The target was a DUF3861 family protein from Gammaproteobacteria, or possibly one domain of it. Its binding site was a largely helical surface, with hydrophobic side chains in the middle and several basic residues around the rim.

Target sequence: MPHQYRVQVQSLDGEAPALQFECQNHDDIFAILALSKGKLAMSEQEQQAFIVGLKLFGEVMMQHRKDELFKEFLPHFKQFMGQLKRTARGQAVGTDPSRE

Starting 67-residue minibinder: PSEEEIAERIDDALELQYYQSAFGLDLLEAFDPGNTRAIQATKRKLAVLEPLLRIIGRIARRIKRRQ

Folding the sequences together gives this model.
């Protein structure tokens, strides 16, 4: 069952405009946020922006995967996800191959 | 709906599930590698989806050629 979210973007620059929209995601984004904490070499704010951005972009890309814009990008996104996995494993104190 | 439309809808739904599961597996392995049950369940789902996608794709193309 897809998860429902409300996204709000508020500029902090005075009376700048705000954006609000609702969307769906096949993943529990908050579960991913919790699991990824401390696994990347970035600040908490950067990790939050990265994970939220990754999941929002990824969901739209998968829904539109046959479009010319995204079709050619999918192999590169797969490569990126592989690099993400390697990076996160390195931050988990290089436990390769110590799992015990 | 025609045979062609049904086959195309099934193929599209299976393909979407495949990509969602494949990238979900990457995330599990990256951030929750100790969750062996979820990882293995996802791997089994992908192992079923891959051949099914090839079969359904072949069937959809065969139906188009008949019409």
């Amino acid at each position: 069952m897809p998860h429902q979210y409300r996204v709000q973007v508020q500029s902090l620059d005075g009376e700048a405009p705000a954006l609000q929209f609702e969307c769906q995601n096949h993943d529990d984004i908050f579960a991913i946020l919790a699991l990824s904490k401390g696994k990347l070499a970035m600040s908490e704010q950067e990790q939050q922006a990265f994970i939220v951005g990754l999941k929002l972009f990824g969901e739209v890309m998968m829904q539109h995967r046959k479009d010319e814009l995204f079709k050619e990008f999918l192999p590169h996104f797969k490569q990126f996800m592989g690099q993400l996995k390697r990076t996160a494993r390195g931050q988990a104190v290089g436990t390769d191959p110590s799992r015990e | 709906p025609s045979e062609e439309e049904i086959a195309e809808r099934i193929d599209d739904a299976l393909e979407l599930q495949y990509y969602q599961s494949a990238f979900g597996l990457d995330l599990l392995e990256a951030f929750d590698p100790g969750n062996t049950r979820a990882i293995q369940a996802t791997k089994r789902k992908l192992a079923v989806l891959e051949p099914l996608l090839r079969i359904i794709g072949r069937i959809a193309r065969r139906i188009k050629r008949r019409q």

All structures and outcomes came from computation, and none was measured in an experiment. Each mutant was made from the best design at that point, called the parent, and compared with it.

## Mutant 1: Ala30Leu and Phe31Pro

For this binder, Ala30Leu with Phe31Pro was predicted to hinder binding severely. In the parent, Ala30 rested against target Lys85, while Phe31 sat among target Ile32, Leu35, Leu40, Ile51 and Leu84 and made a backbone hydrogen bond to Lys39. The mutant could not be placed reliably on the target. Proline may have left that pocket empty and distorted the end of the binder's first helix, though crowding by leucine could also have contributed. Both were discarded.

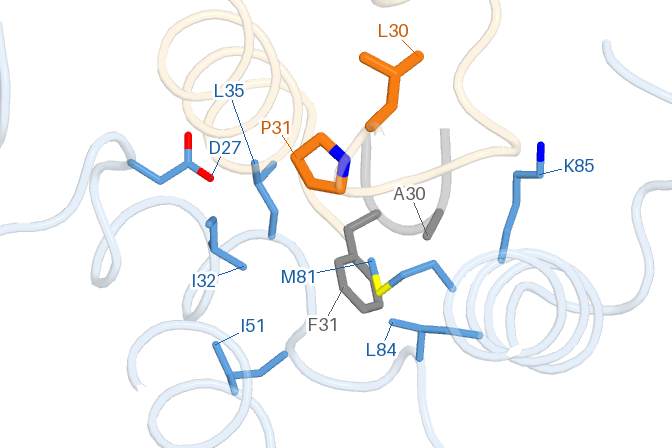
Ala30Leu and Phe31Pro laid onto the parent's pose, with old side chains gray, new ones orange, and target residues, including Leu35, Ile51 and Lys85, blue. Throughout, dashed lines are the polar contacts of just the one model drawn; the text goes by what most predictions agree on, which may be fewer bonds.

## Mutant 2: Asp32His

When Asp32His was put into the binder, predicted affinity fell sharply, and the substitution was dropped. Asp32, in the loop after the first helix, had leaned on target Leu35, whereas the mutant had no dependable binding mode. So modest a contact hardly explained the loss; aspartate may have helped shape the turn beside Phe31.

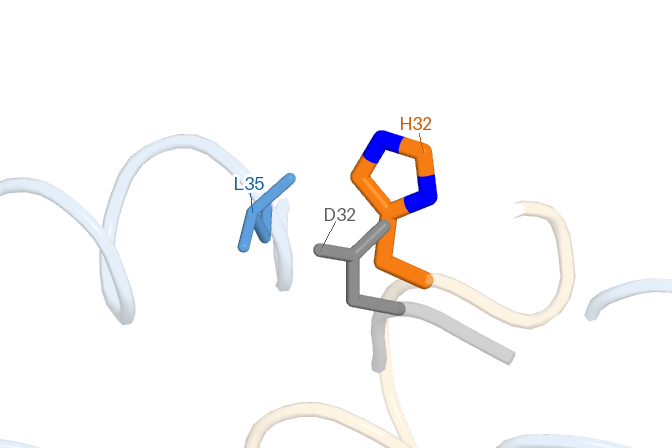
Asp32His beside target Leu35.

## Mutant 3: Glu15Asp and Gln17Glu

Given Glu15Asp and Gln17Glu, the model expected improved binding, and this mutant became the parent. The shorter Asp15 preserved the packing and salt bridge with target Arg65. Gln17 had lacked a lasting partner, but Glu17 hydrogen-bonded to target His26. Elsewhere, binder Gln20 gained a hydrogen bond to target Glu59, and binder Phe23 gained contact with Leu54 and Gly58. The first helix may have seated more closely, but neither substitution could be credited alone.

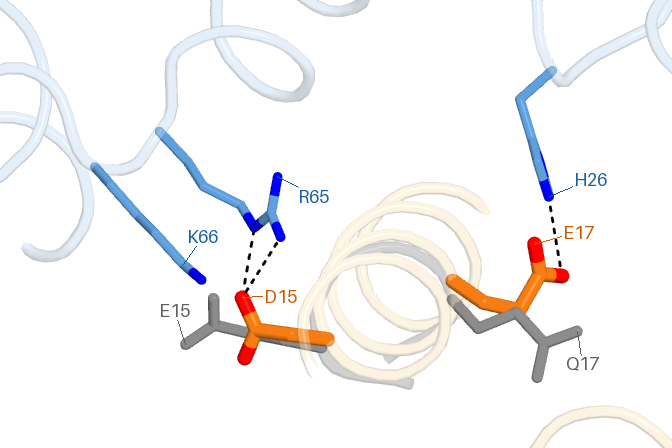
Glu15Asp and Gln17Glu with target His26, Arg65 and Lys66.

## Mutant 4: Asp12Glu and Phe23Val

Predicted affinity after Asp12Glu and Phe23Val stood far below the parent's, so neither was kept. Asp12 had formed salt bridges with target Arg65 and Lys66, and Phe23 had nestled among target Leu54, Lys55, Gly58, Met62, Phe77 and Met81. No convincing complex emerged for the mutant. Valine, short and less suited to a helix, probably could not fill the ring's place, although this pair did not separate the two effects.

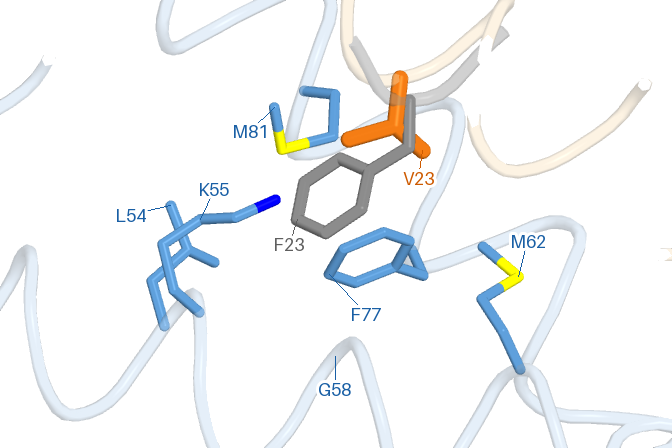
Phe23Val among target Leu54, Lys55, Gly58, Met62, Phe77 and Met81.

## Mutant 5: Glu8Asp and Arg44Glu

Glu8Asp with Arg44Glu was expected to leave the complex about as strong as before. Neither position, in the first and second helices respectively, touched the target consistently before or after, which may explain why even a charge reversal was tolerated. The parent was retained.

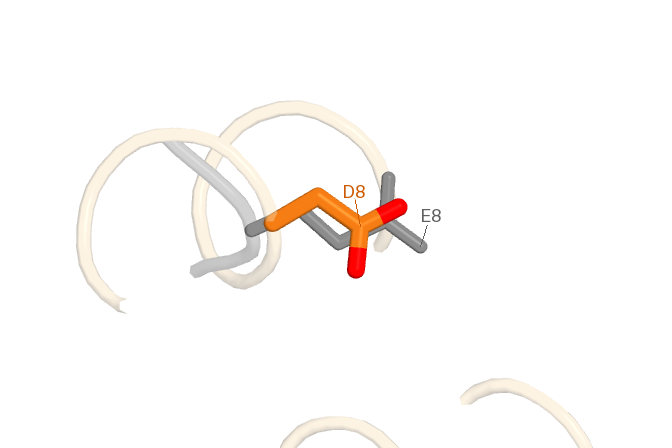
Glu8Asp, with no target residue close enough to be drawn.

## Mutant 6: Asp12Asn

Asp12Asn hindered the modelled binding and was rejected. Asparagine kept the backbone hydrogen bond to target Arg65 and made another hydrogen bond to it, but lost the salt bridges to Arg65 and Lys66. In this parent, a neutral amide seemed a poorer match for the basic pair than a carboxylate.

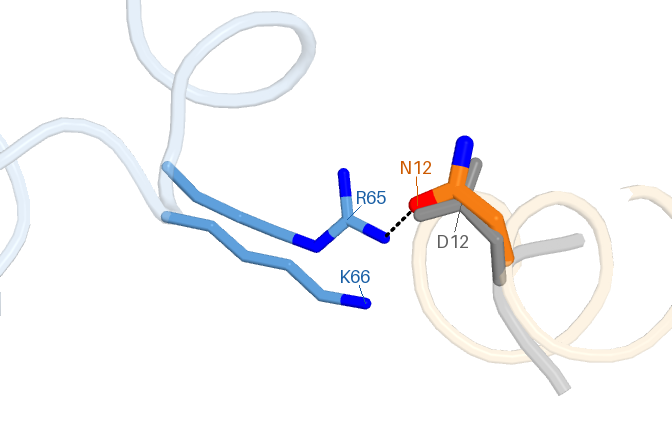
Asp12Asn beside target Arg65 and Lys66.

## Mutant 7: Gly24Tyr and Thr36Asn

With Gly24Tyr and Thr36Asn in the binder, predicted affinity rose, and both were carried forward. Gly24 had only grazed target Asp27, whereas the tyrosine lay against it. Position 36, in the second helix, had no persistent target contact in either form. Added contact surface and the removal of a flexible glycine from a helix were plausible reasons, but the tyrosine was not tested alone.

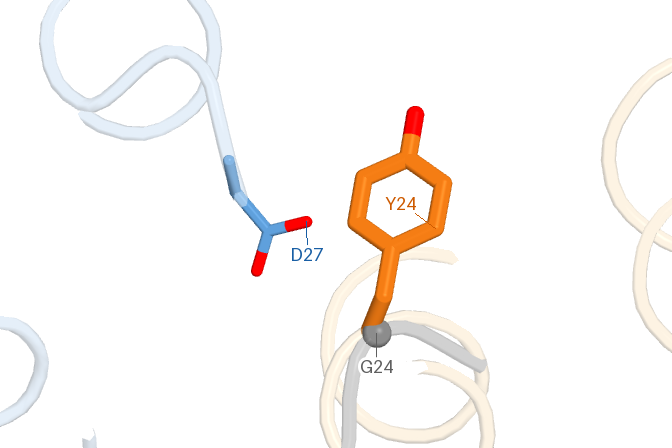
Gly24Tyr beside target Asp27.

## Mutant 8: Asp12Asn and Ser21Thr

Given Asp12Asn and Ser21Thr, the model expected essentially unaltered binding, and the parent stayed. Asn12 again traded its salt bridges for hydrogen bonding to target Arg65, while Thr21, like serine, only brushed target His26. The contacts did not explain why asparagine was tolerated this time. The newer parent or the threonine may have compensated, so the charge at position 12 appeared dispensable in some settings.

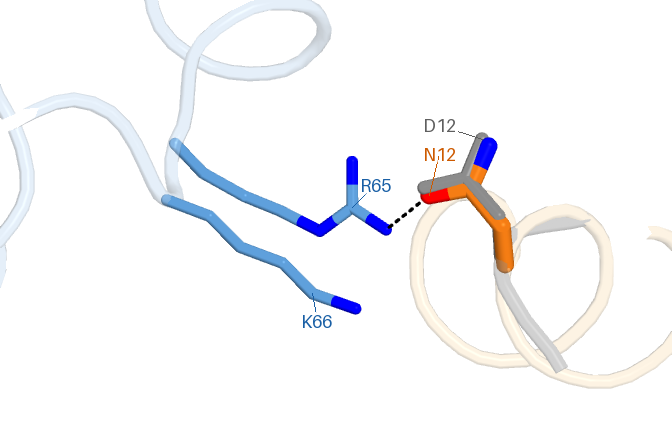
Asp12Asn with target Arg65 and Lys66.

## Mutant 9: Asp12Glu and Tyr24Arg

Computed affinity after Asp12Glu and Tyr24Arg stood below the parent's, and the pair was set aside. Glu12 preserved both salt bridges and the backbone hydrogen bond of aspartate. Arg24 replaced the ring's packing on target Asp27 with a salt bridge and added hydrogen bonds to target His26, including its backbone. These new polar contacts may not have repaid the lost packing and the cost of ordering a flexible side chain.

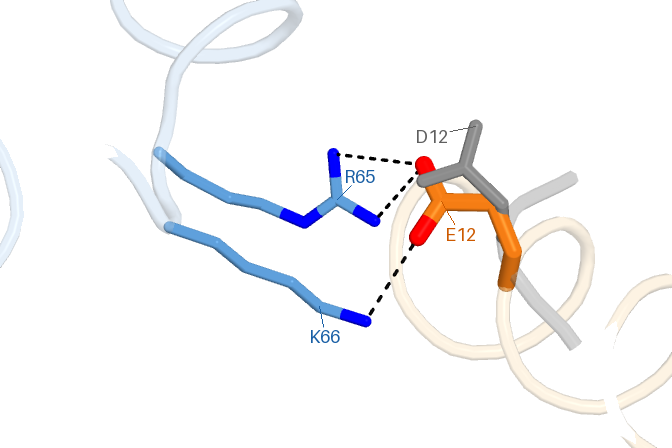
Asp12Glu beside target Arg65 and Lys66.

## Mutant 10: Glu29Gln

Glu29Gln was expected to leave the strength of the complex nearly unchanged, and it was not adopted. Near the end of the first helix, glutamine still lay along target Lys85, exchanged the salt bridge for a hydrogen bond, and added a backbone hydrogen bond to target Arg89. A neutral polar partner apparently served this lysine about as well as an acid.

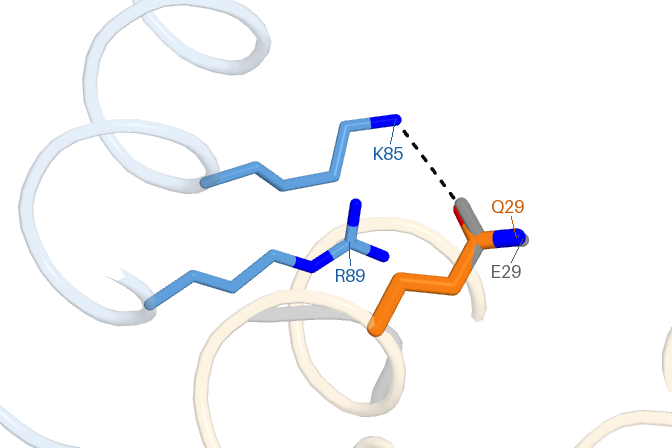
Glu29Gln with target Lys85 and Arg89.

## Mutant 11: Pro51Ala

For this binder, Pro51Ala was predicted to help binding, and it entered the parent. Neither residue engaged the target consistently, so contacts did not account for the gain. Position 51 lay within the binder's second helix, where alanine could restore a backbone hydrogen bond and perhaps steady the fold that supported the binding helix.

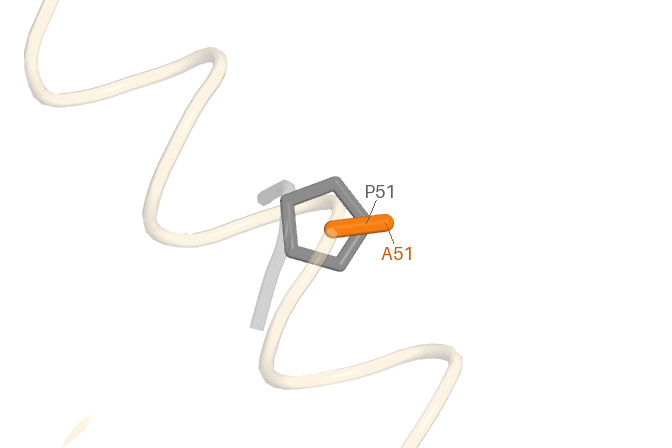
Pro51Ala, with no target residue near enough to be shown.

## Mutant 12: Asp12Glu

When Asp12Glu alone was put into the binder, predicted affinity held, and the parent was kept. Glutamate lost the backbone hydrogen bond to target Arg65 but maintained salt bridges to Arg65 and Lys66. Its tolerance pointed to Phe23Val and Tyr24Arg as the likelier causes of the losses in mutants 4 and 9, although those had different parents.

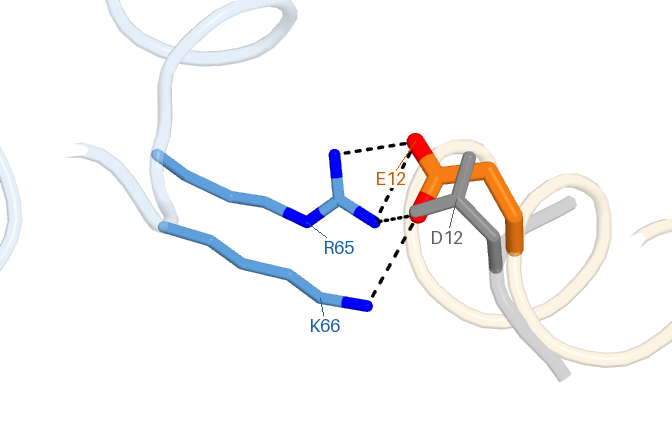
Asp12Glu with target Arg65 and Lys66.

## Mutant 13: Tyr19Asn and Gln20Arg

Given Tyr19Asn and Gln20Arg, the model expected diminished binding, so both were discarded. Tyr19 had covered target Met62, Arg65 and Leu74, but asparagine reached only Arg65. Arg20 stayed against target His26 and Met62 and turned the hydrogen bond with Glu59 into a salt bridge, while binder Glu17 lost its packing on His26. Reduced hydrophobic cover was a plausible cause, though the arginine may have shared responsibility.

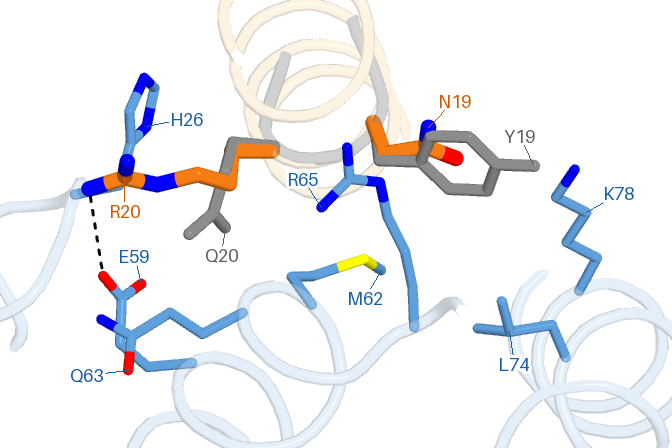
Tyr19Asn and Gln20Arg with target residues including His26, Glu59, Met62, Arg65 and Leu74.

## Mutant 14: Glu29Gln

Predicted affinity after Glu29Gln, now made in the parent carrying Ala51, stood about level with that parent's. Glutamine again packed against target Lys85 and hydrogen-bonded to it in place of the salt bridge, this time without the bond to Arg89. That extra bond thus seemed unnecessary for tolerating the substitution. Glu29 was retained.

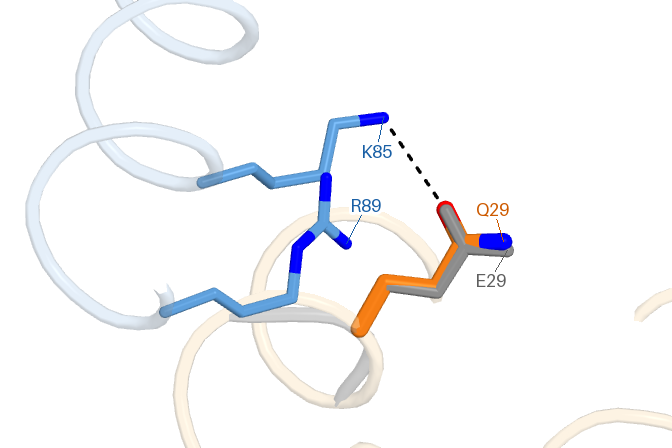
Glu29Gln near target Lys85 and Arg89.

## Mutant 15: Asp11Glu

Asp11Glu was expected to make little difference to the complex and was not taken up. Asp11 had made only glancing contact with target Lys66, and glutamate made no lasting contact at all. With the charge conserved at the edge of the site, there was probably little to lose.

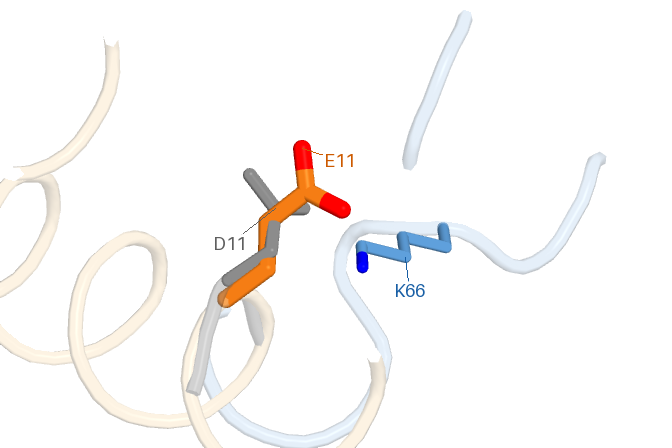
Asp11Glu near target Lys66.

## Mutant 16: Asp12Phe and Tyr19Phe

Asp12Phe with Tyr19Phe was predicted to hinder binding, and the parent remained. Phe12 packed on target Arg65 and kept the backbone hydrogen bond but gave up both salt bridges, although binder Asp11 picked one up with Lys66. Phe19 still touched target Met62 and Arg65 but no longer Leu74, and binder Phe23 lost contact with Gly58. Either the lost charge or the missing hydroxyl could have been responsible.

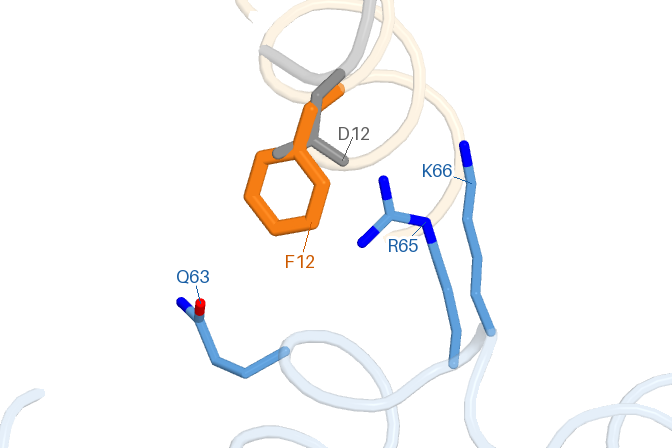
Asp12Phe with target Gln63, Arg65 and Lys66.

## The final design and the target's preferences

The best design was mutant 11, which carried Glu15Asp, Gln17Glu, Gly24Tyr, Thr36Asn and Pro51Ala. It was predicted to bind far better than the starting design, with a confidently modelled interface.

Final sequence: PSEEEIAERIDDALDLEYYQSAFYLDLLEAFDPGNNRAIQATKRKLAVLEALLRIIGRIARRIKRRQ

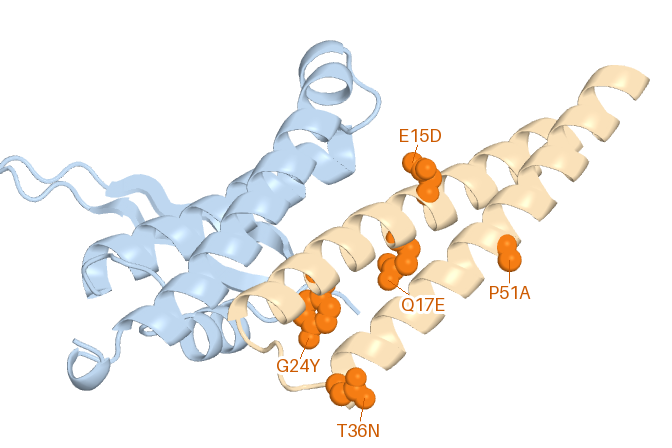
The final complex, with the target pale blue, the binder pale orange and side chains that differ from the start as orange spheres.

The predictions favored a helix presenting two aromatic anchors: binder Phe23 among target Leu54, Met62, Phe77 and Met81, and binder Phe31 among target Leu35, Leu40, Ile51 and Leu84. Binder Leu16, Tyr19 and Leu27 extended this hydrophobic face, and Tyr24 added packing on target Asp27, although the evidence for the aromatic positions came from paired substitutions.

At the rim, they favored acids at binder positions 12 and 15 facing target Arg65, with either aspartate or glutamate serving at 12. The best design also had Glu17 hydrogen-bonded to target His26, Gln20 to target Glu59, and Asp26 paired with target Lys78 and Lys85. Binder position 29 accepted glutamate or glutamine, and alanine was preferred to proline at position 51 in the supporting helix.

The predictions argued against histidine in place of binder Asp32, and cautioned against shrinking the aromatic side chains, putting proline at 31, or giving up packing for a new salt bridge.